Biochemist: The target is a DinB family protein from Streptomyces, with this sequence: MSETPQETPARAVTGMVDHVLELAATWTNWDGKPAHADDRVHTPHKAIRRVADHLVDHLAELEARLAGEEPQPDHWHASAVTTEADLVPFTSEDLDEARSRLTRLARIWANRLDALTDDQLDHSPGEGWSFRELALHLKGSTYYADSVGDLS

The starting minibinder is: GLSEEEKAAIRRSFFVLDSESPDEQLRRLGRRLARALRRGRSVEEIRAILEQARRELAKDPANASRLAAVERVLRDFDAATAEYRGEYAFAQ

A model of the two together, with the target as the first chain:
């Protein structure tokens, strides 16, 4: 009973979403003043949007590779730009939508990753991420929520 | 070796380069750095990747924005590894 299992790729992704949503639950307290870090603007809406963008865009990458296709080039830099919608207050309705959207995306990721063998997870695509590495990269998306922080 | 706190600071910096830069060349560099760290490359090996990128970008004034981004990452890396580098320099 003394050994802790390694974090699975699926748990890495679901854990990231759980952490993001735990912080997001405090963002109805946001005072409307964007946080600044790393020469970037961070707001509750932007954090949710950037997390969702990573989940969606990398899912498209994963599905293309599983279908035997080359993923489309990543031209997502526009999504990193702060929009007017990012600057509005974060409401309980926004929190409800964020919970629904991110939980469903996390479930899709978990189901796909749990269905892969270790050989599939660790297969190197050359310059890109293996699927195991991609899950760890997605775990890095806590960055967006951490940059807004706990507003309790 | 690096503490978990030092590794976390480095991972954050590389994630920002990989995921938040509008420039594809810088995103590819961030991914290369993140993979090197995950795969256990030494502080010296990772720094060499950063320093080579800095030197190449410095050759052309058109790279000023890219160079500034890499120099920030290198400063953050040196700050996060300052204690390790002291031990390394002492052992030399």
């Amino acid at each position: 009973m003394s050994e802790t299992p390694q974090e699975t790729p699926a748990r890495a992704v679901t854990g990231m979403v759980d952490h993001v949503l735990e912080l997001a639950a405090t963002w109805t307290n946001w005072d409307g003043k964007p946080a600044h870090a790393d020469d970037r603007v961070h707001t509750p809406h932007k954090a949710i949007r950037r997390v969702a963008d990573h989940l969606v865009d990398h899912l498209a990458e994963l599905e293309a590779r599983l279908a035997g296709e080359e993923p489309q080039p990543d031209h997502w830099h526009a999504s990193a730009v702060t929009t007017e919608a990012d600057l509005v207050p974060f409401t309980s309705e926004d929190l409800d939508e964020a919970r629904s959207r991110l939980t469903r995306l996390a479930r899709i990721w978990a189901n796909r990753l749990d269905a892969l063998t270790d050989d599939q997870l660790d297969h190197s695509p050359g310059e890109g991420w293996s699927f195991r590495e991609l899950a760890l990269h997605l775990k890095g998306s806590t960055y967006y929520a951490d940059s807004v922080g706990d507003l309790s | 070796g690096l503490s978990e706190e030092e590794k976390a600071a480095i991972r954050r910096s590389f994630f920002v380069l990989d995921s938040e830069s509008p420039d594809e060349q810088l995103r590819r560099l961030g991914r290369r750095l993140a993979r090197a760290l995950r795969r256990g490359r030494s502080v010296e090996e990772i720094r060499a990747i950063l320093e080579q990128a800095r030197r190449e970008l410095a050759k052309d004034p058109a790279n000023a924005s890219r160079l500034a981004a890499v120099e920030r990452v290198l400063r953050d890396f040196d700050a996060a590894t300052a204690e390790y580098r002291g031990e390394y320099a002492f052992a030399q």

Structural biologist: All the structures and binding effects we discuss are computed, and none is measured.

Biochemist: Round one makes F15T+P22M in the binder. What happens?

Structural biologist: The pair is predicted to be very damaging. The binder's Phe15, on helix 1, normally nestles among the target's His54, His137, Gly140, Ser141, Tyr143 and Tyr144, while its loop residue Pro22 rests on target His77. The variant has no reliable bound arrangement. Threonine is probably too small for the phenylalanine's site, though either substitution could contribute.

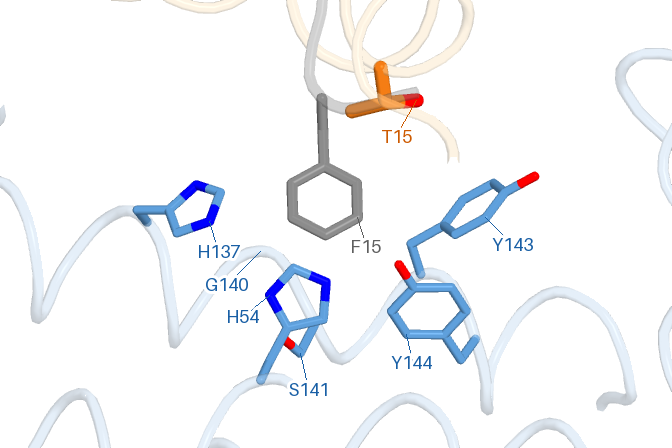
F15T laid onto the earlier pose, with the old side chain gray, the new one orange and target residues, including His54, His137 and Tyr143, blue. Throughout, dashed lines are the polar contacts of just the one model drawn; the discussion ignores those that don't recur across predictions.

Biochemist: What about P22E+A34I?

Structural biologist: Predicted affinity falls. The binder's Glu22 only grazes target His77, where proline sat snugly. On helix 2, Ile34 meets target Trp129 more fully than alanine did, but any benefit seems outweighed. The effects cannot be separated, and the starting sequence remains the working design.

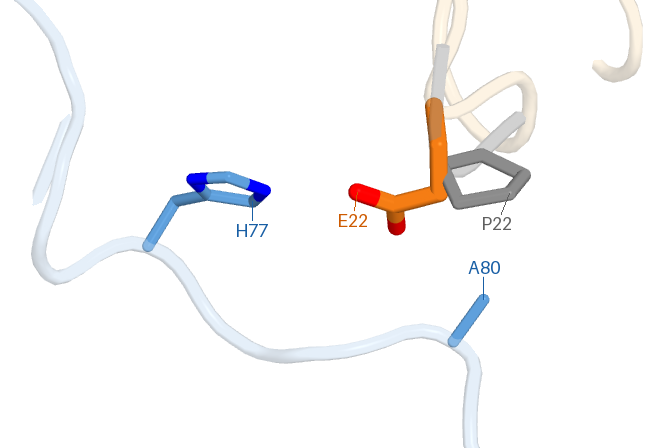
P22E beside target His77 and Ala80.

Biochemist: And R31V alone?

Structural biologist: It is predicted to be tolerated, with no gain, so it isn't kept. Arg31, on binder helix 2, hydrogen-bonds to the backbone of target Glu127 and lies against Trp129. Valine retains only the tryptophan contact, and binder Asp18 also loses its hydrogen bond to target His137. Both bonds appear dispensable here.

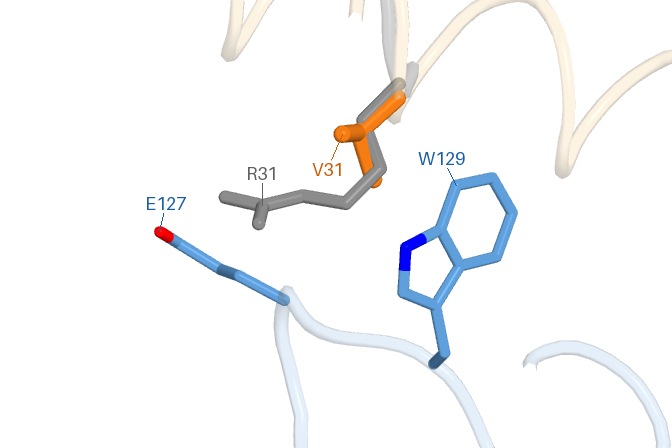
R31V with target Glu127 and Trp129.

Biochemist: How does R35K+R72K fare?

Structural biologist: Predicted affinity rises, and this becomes the working design. Like the arginine, Lys35 on binder helix 2 donates hydrogen bonds to the target backbone at Gly126, Glu127 and Gly128, whose carbonyls suit a positive group. It stays against target Trp129, now joined by binder Ala34, and leans on target Glu133 instead of Glu127. On helix 4, position 72 gives up a salt bridge to target Asp39 and merely brushes Asp38. Closer packing around the tryptophan may help, but neither substitution can take sole credit.

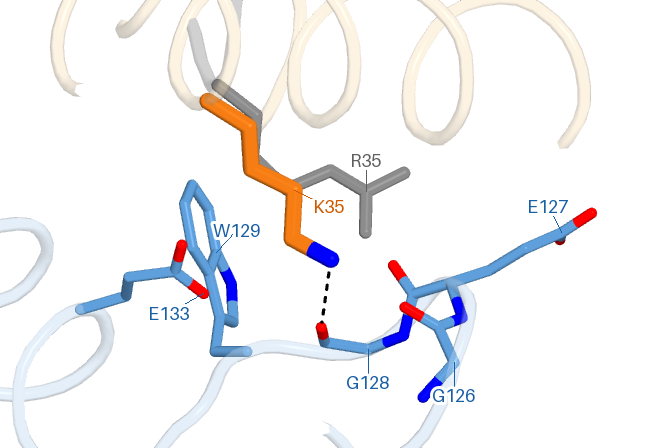
R35K beside the target's Gly126 to Trp129 loop and Glu133.

Biochemist: Round five brings D18S+E20F.

Structural biologist: That is computed to be strongly unfavorable. On binder helix 1, Glu20 forms salt bridges with target Arg40 and Arg50 and a hydrogen bond to Tyr144. Phenylalanine contacts the target's Arg40, His42, Ser79, Tyr143 and Tyr144 but cannot balance any charge, a plausible cost. Binder Ser18 also drops the aspartate's bond to target His137, so the blame may be shared.

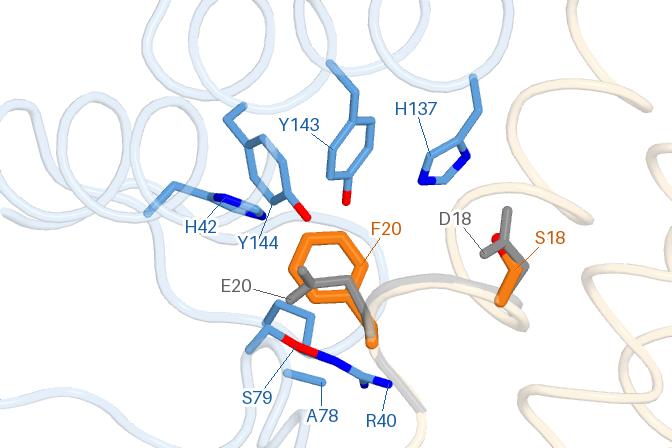
D18S+E20F with target residues including Arg40, His137 and Tyr144.

Biochemist: What does F15Y+E20N do?

Structural biologist: Predicted affinity falls steeply. The binder cannot be placed with confidence, so its new contacts are unknown. Tyrosine adds a hydroxyl where binder Phe15 is closely surrounded, and asparagine removes the charge facing target Arg40 and Arg50. Either could unsettle helix 1 against the target, modest as both look.

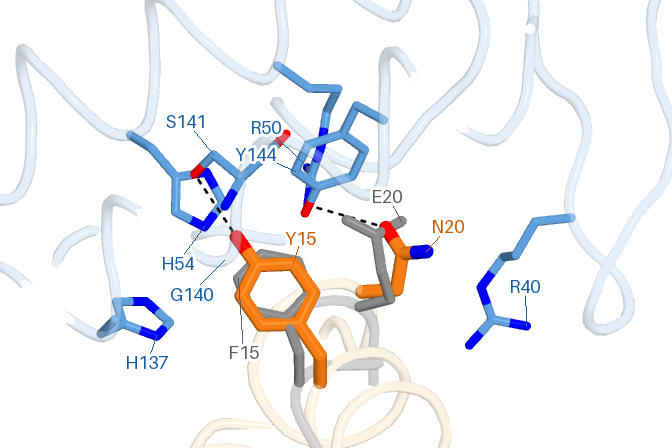
F15Y+E20N with target residues including Arg40, Arg50, His54 and Tyr144.

Biochemist: And R31F+K72D?

Structural biologist: The combination is predicted to be damaging. Binder Phe31 keeps contact with target Trp129 but loses the arginine's hold on Glu127 and Gly128, and binder Ala34 comes off the tryptophan. Asp72 makes no lasting contact where lysine skimmed target Asp38. Since valine was tolerated at 31, the ring's bulk or an acid near target Asp38 and Asp39 seems a likelier cause than losing arginine.

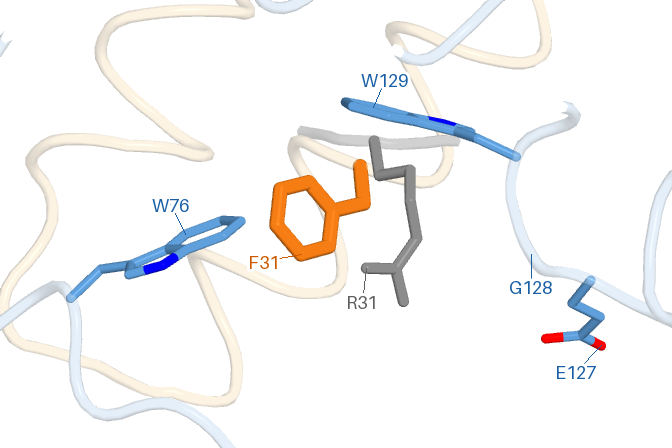
R31F with target Trp76, Glu127, Gly128 and Trp129.

Biochemist: Round eight tries D18F+R31M.

Structural biologist: It is computed to be highly unfavorable. Binder Phe18 finds no stable partner in place of target His137, and Met31 retains only target Trp129. Nearby contacts shift too: binder Glu20 loses its salt bridge to target Arg40, and binder Ser19 its backbone hydrogen bond to target Arg50. Despite some new contacts, this disturbance of helix 1 may explain the drop.

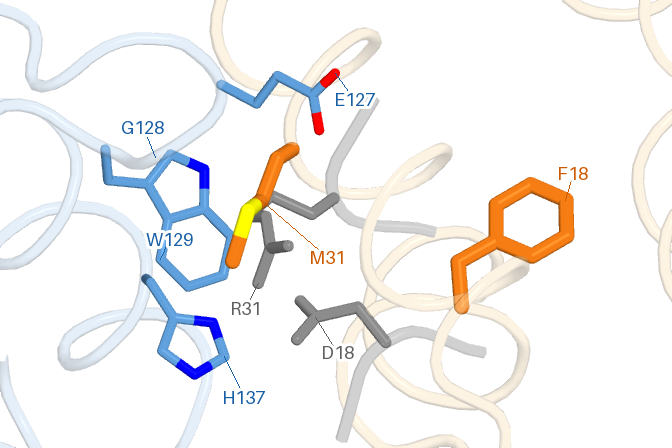
D18F+R31M with target Glu127, Gly128, Trp129 and His137.

Biochemist: What comes of R38F?

Structural biologist: This substitution is predicted to be advantageous and joins the working design. Arg38, on binder helix 2, was resting on target Leu136. Phenylalanine reaches the target's Trp129, Glu133 and His137 as well, suggesting that this partly nonpolar patch prefers a ring to a flexible, charged chain. Binder Lys35 trades its bonds to target Gly126 and Glu127 for a salt bridge with Glu133, and binder Asp18 releases target His137.

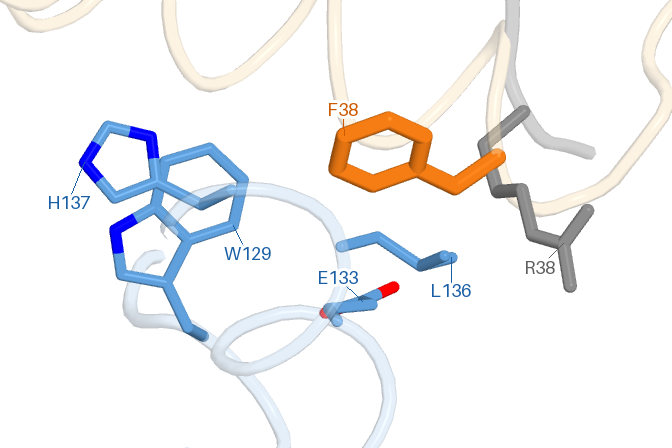
R38F with target Trp129, Glu133, Leu136 and His137.

Biochemist: What about S19F?

Structural biologist: Predicted affinity falls sharply. Ser19, on binder helix 1, bonds through its backbone to target Arg50. Phenylalanine loses that bond and presses on target His54 and His137, which binder Phe15 already contacts. Binder Arg31 also lets go of target Glu127 and Gly128. The ring probably crowds an occupied site.

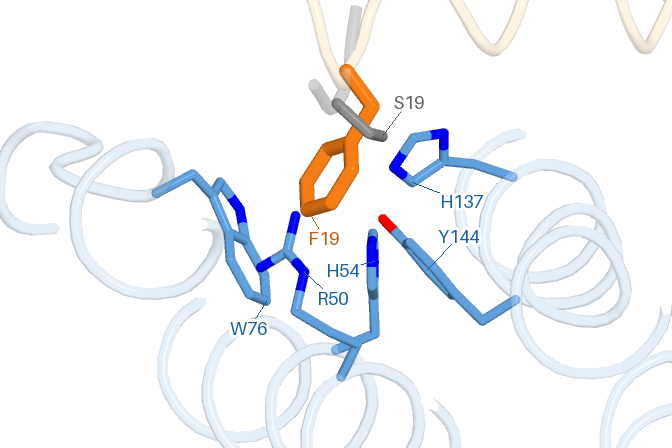
S19F with target residues including Arg50, His54 and His137.

Biochemist: And Y84V?

Structural biologist: Predicted affinity is essentially unchanged. Neither tyrosine nor valine at this position on binder helix 4 touches the target consistently, which fits the result. The working design keeps tyrosine.

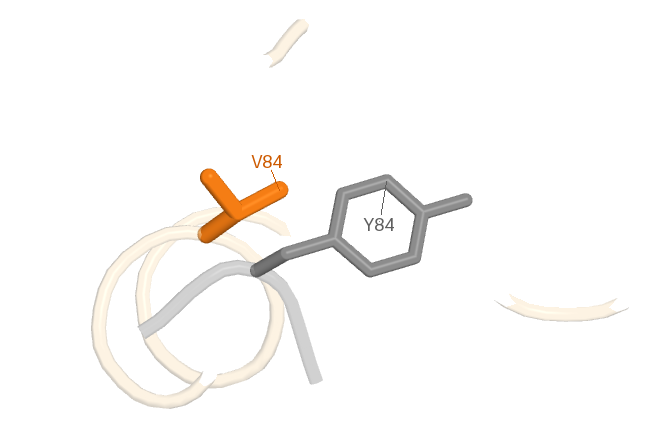
Y84V, with no target residue near enough to be drawn.

Biochemist: Round twelve makes A34R.

Structural biologist: It is computed to be neutral and isn't carried forward. Binder Arg34 keeps alanine's contact with target Trp129 and adds a hydrogen bond to His137, as does binder Asp18. However, binder Phe15 slips away from target His54 and His137, so gains and losses may cancel.

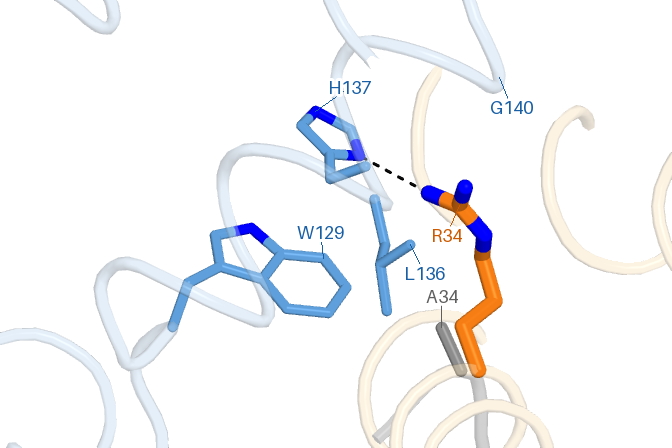
A34R with target Trp129, Leu136, His137 and Gly140.

Biochemist: How does S3T compare?

Structural biologist: It is predicted to be tolerated, without improvement. The position lies in the binder's opening loop, where neither small hydroxyl side chain has a steady target partner. Serine stays.

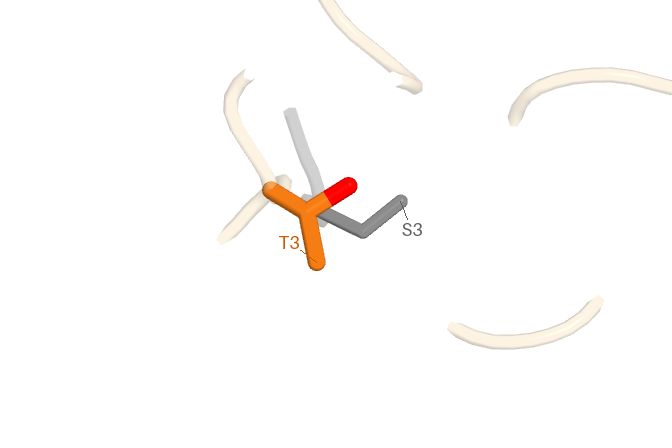
S3T, with no target residue within drawing range.

Biochemist: What happens with K35R+F38S?

Structural biologist: Together they are computed to be unfavorable. Binder Ser38 scarcely reaches target Glu133 and Leu136, and loses the ring's contacts with Trp129 and His137. Binder Arg35 hydrogen-bonds to the target's Ser124, Gly126 and Glu127 but lacks lysine's salt bridge to Glu133. Uncovering the patch under Phe38 is a likely cost, consistent with round nine, although this pair doesn't isolate it.

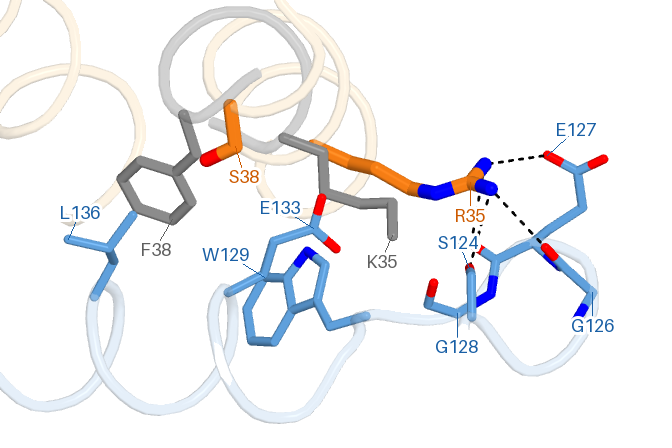
K35R+F38S with target residues including Ser124, Trp129, Glu133 and Leu136.

Biochemist: And F15Q by itself?

Structural biologist: Predicted affinity falls. Binder Gln15 contacts only target Gly140 and Tyr143, leaving His54, His137, Ser141 and Tyr144 behind. A new salt bridge from binder Lys72 to target Asp38 doesn't make up the difference. This is the most direct sign that a site lined with aromatic residues prefers a broad, nonpolar ring.

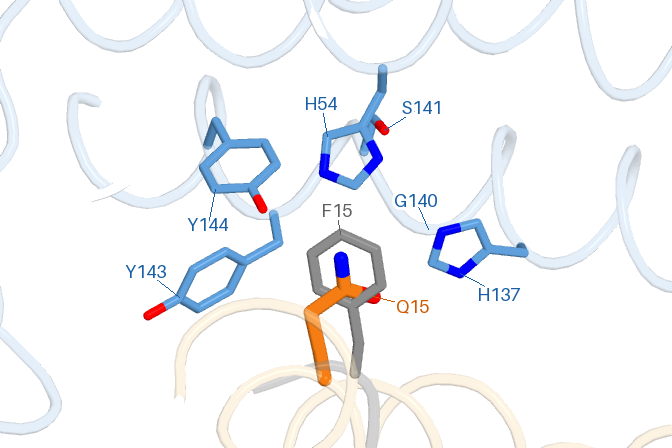
F15Q among target His54, His137, Gly140, Ser141, Tyr143 and Tyr144.

Biochemist: What does E4Y do?

Structural biologist: It is predicted to be damaging. Glu4, on binder helix 1, has no regular partner, whereas tyrosine lies against target Lys139 and hydrogen-bonds to it. Meanwhile binder Arg12 switches from target Asp38 to Asp146, and binder Phe15 loses target His54 and His137. The helix may be drawn into a poorer position, but the same Phe15 losses were tolerated with A34R, so the explanation is incomplete.

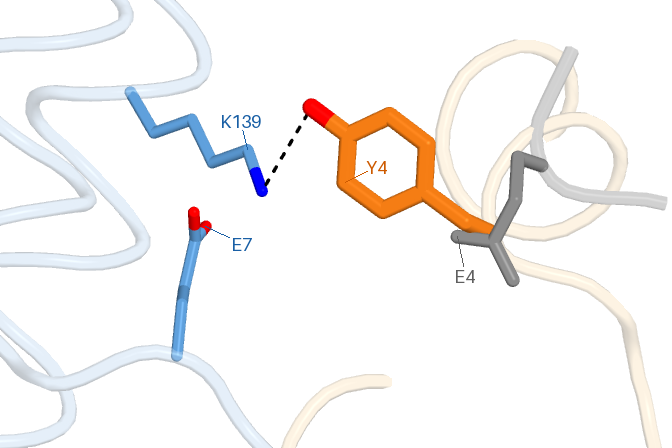
E4Y with target Glu7 and Lys139, the old binder laid onto the new pose.

Biochemist: How about R12Y?

Structural biologist: Predicted affinity holds about level, so arginine stays. Arg12, on binder helix 1, pairs with target Asp38 and rests on Tyr143. Tyrosine instead hydrogen-bonds to the target's Thr142, Asp146 and Tyr143 backbone, while binder Lys72 takes over the salt bridge. It looks like an even exchange.

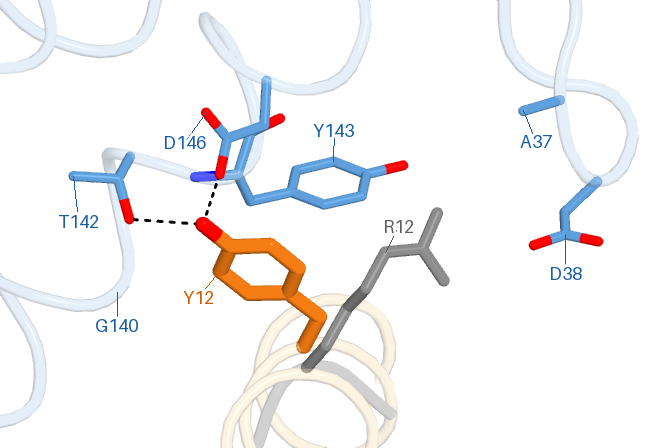
R12Y with target residues including Asp38, Thr142, Tyr143 and Asp146.

Biochemist: Which design comes out best overall?

Structural biologist: The one carrying R35K+R38F+R72K, with a confidently modelled interface and predicted binding far better than at the start: GLSEEEKAAIRRSFFVLDSESPDEQLRRLGRRLAKALFRGRSVEEIRAILEQARRELAKDPANASRLAAVEKVLRDFDAATAEYRGEYAFAQ

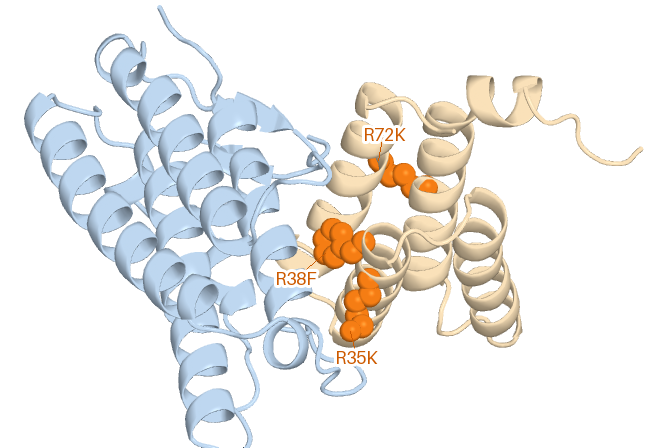
The final complex, with the target pale blue, the binder pale orange and the side chains changed by R35K+R38F+R72K as orange spheres.

Biochemist: So what does this target want from a binder?

Structural biologist: On binder helix 1, the predictions favor phenylalanine at 15, filling the site around target His54, His137, Tyr143 and Tyr144, and a small residue such as serine at 19. They also favor glutamate at 20, facing target Arg40 and Arg50, though that position only changes in pairs.

On helix 2, they favor phenylalanine at 38 against target Trp129 and Leu136, and a positive side chain at 35 between the target's loop backbone and Glu133. Lysine there is favorable when introduced together with Lys72. Binder positions 12, 31 and 34 allow some variety, while 3 and 84 seem to matter little.

The predictions argue against smaller or more polar residues at 15, bulk at 19, tyrosine at 4 and, less certainly, a ring at 18, a neutral residue at 20 or a small one at 38. Extra contacts alone don't ensure higher predicted affinity, particularly when they displace those that helix 1 already makes.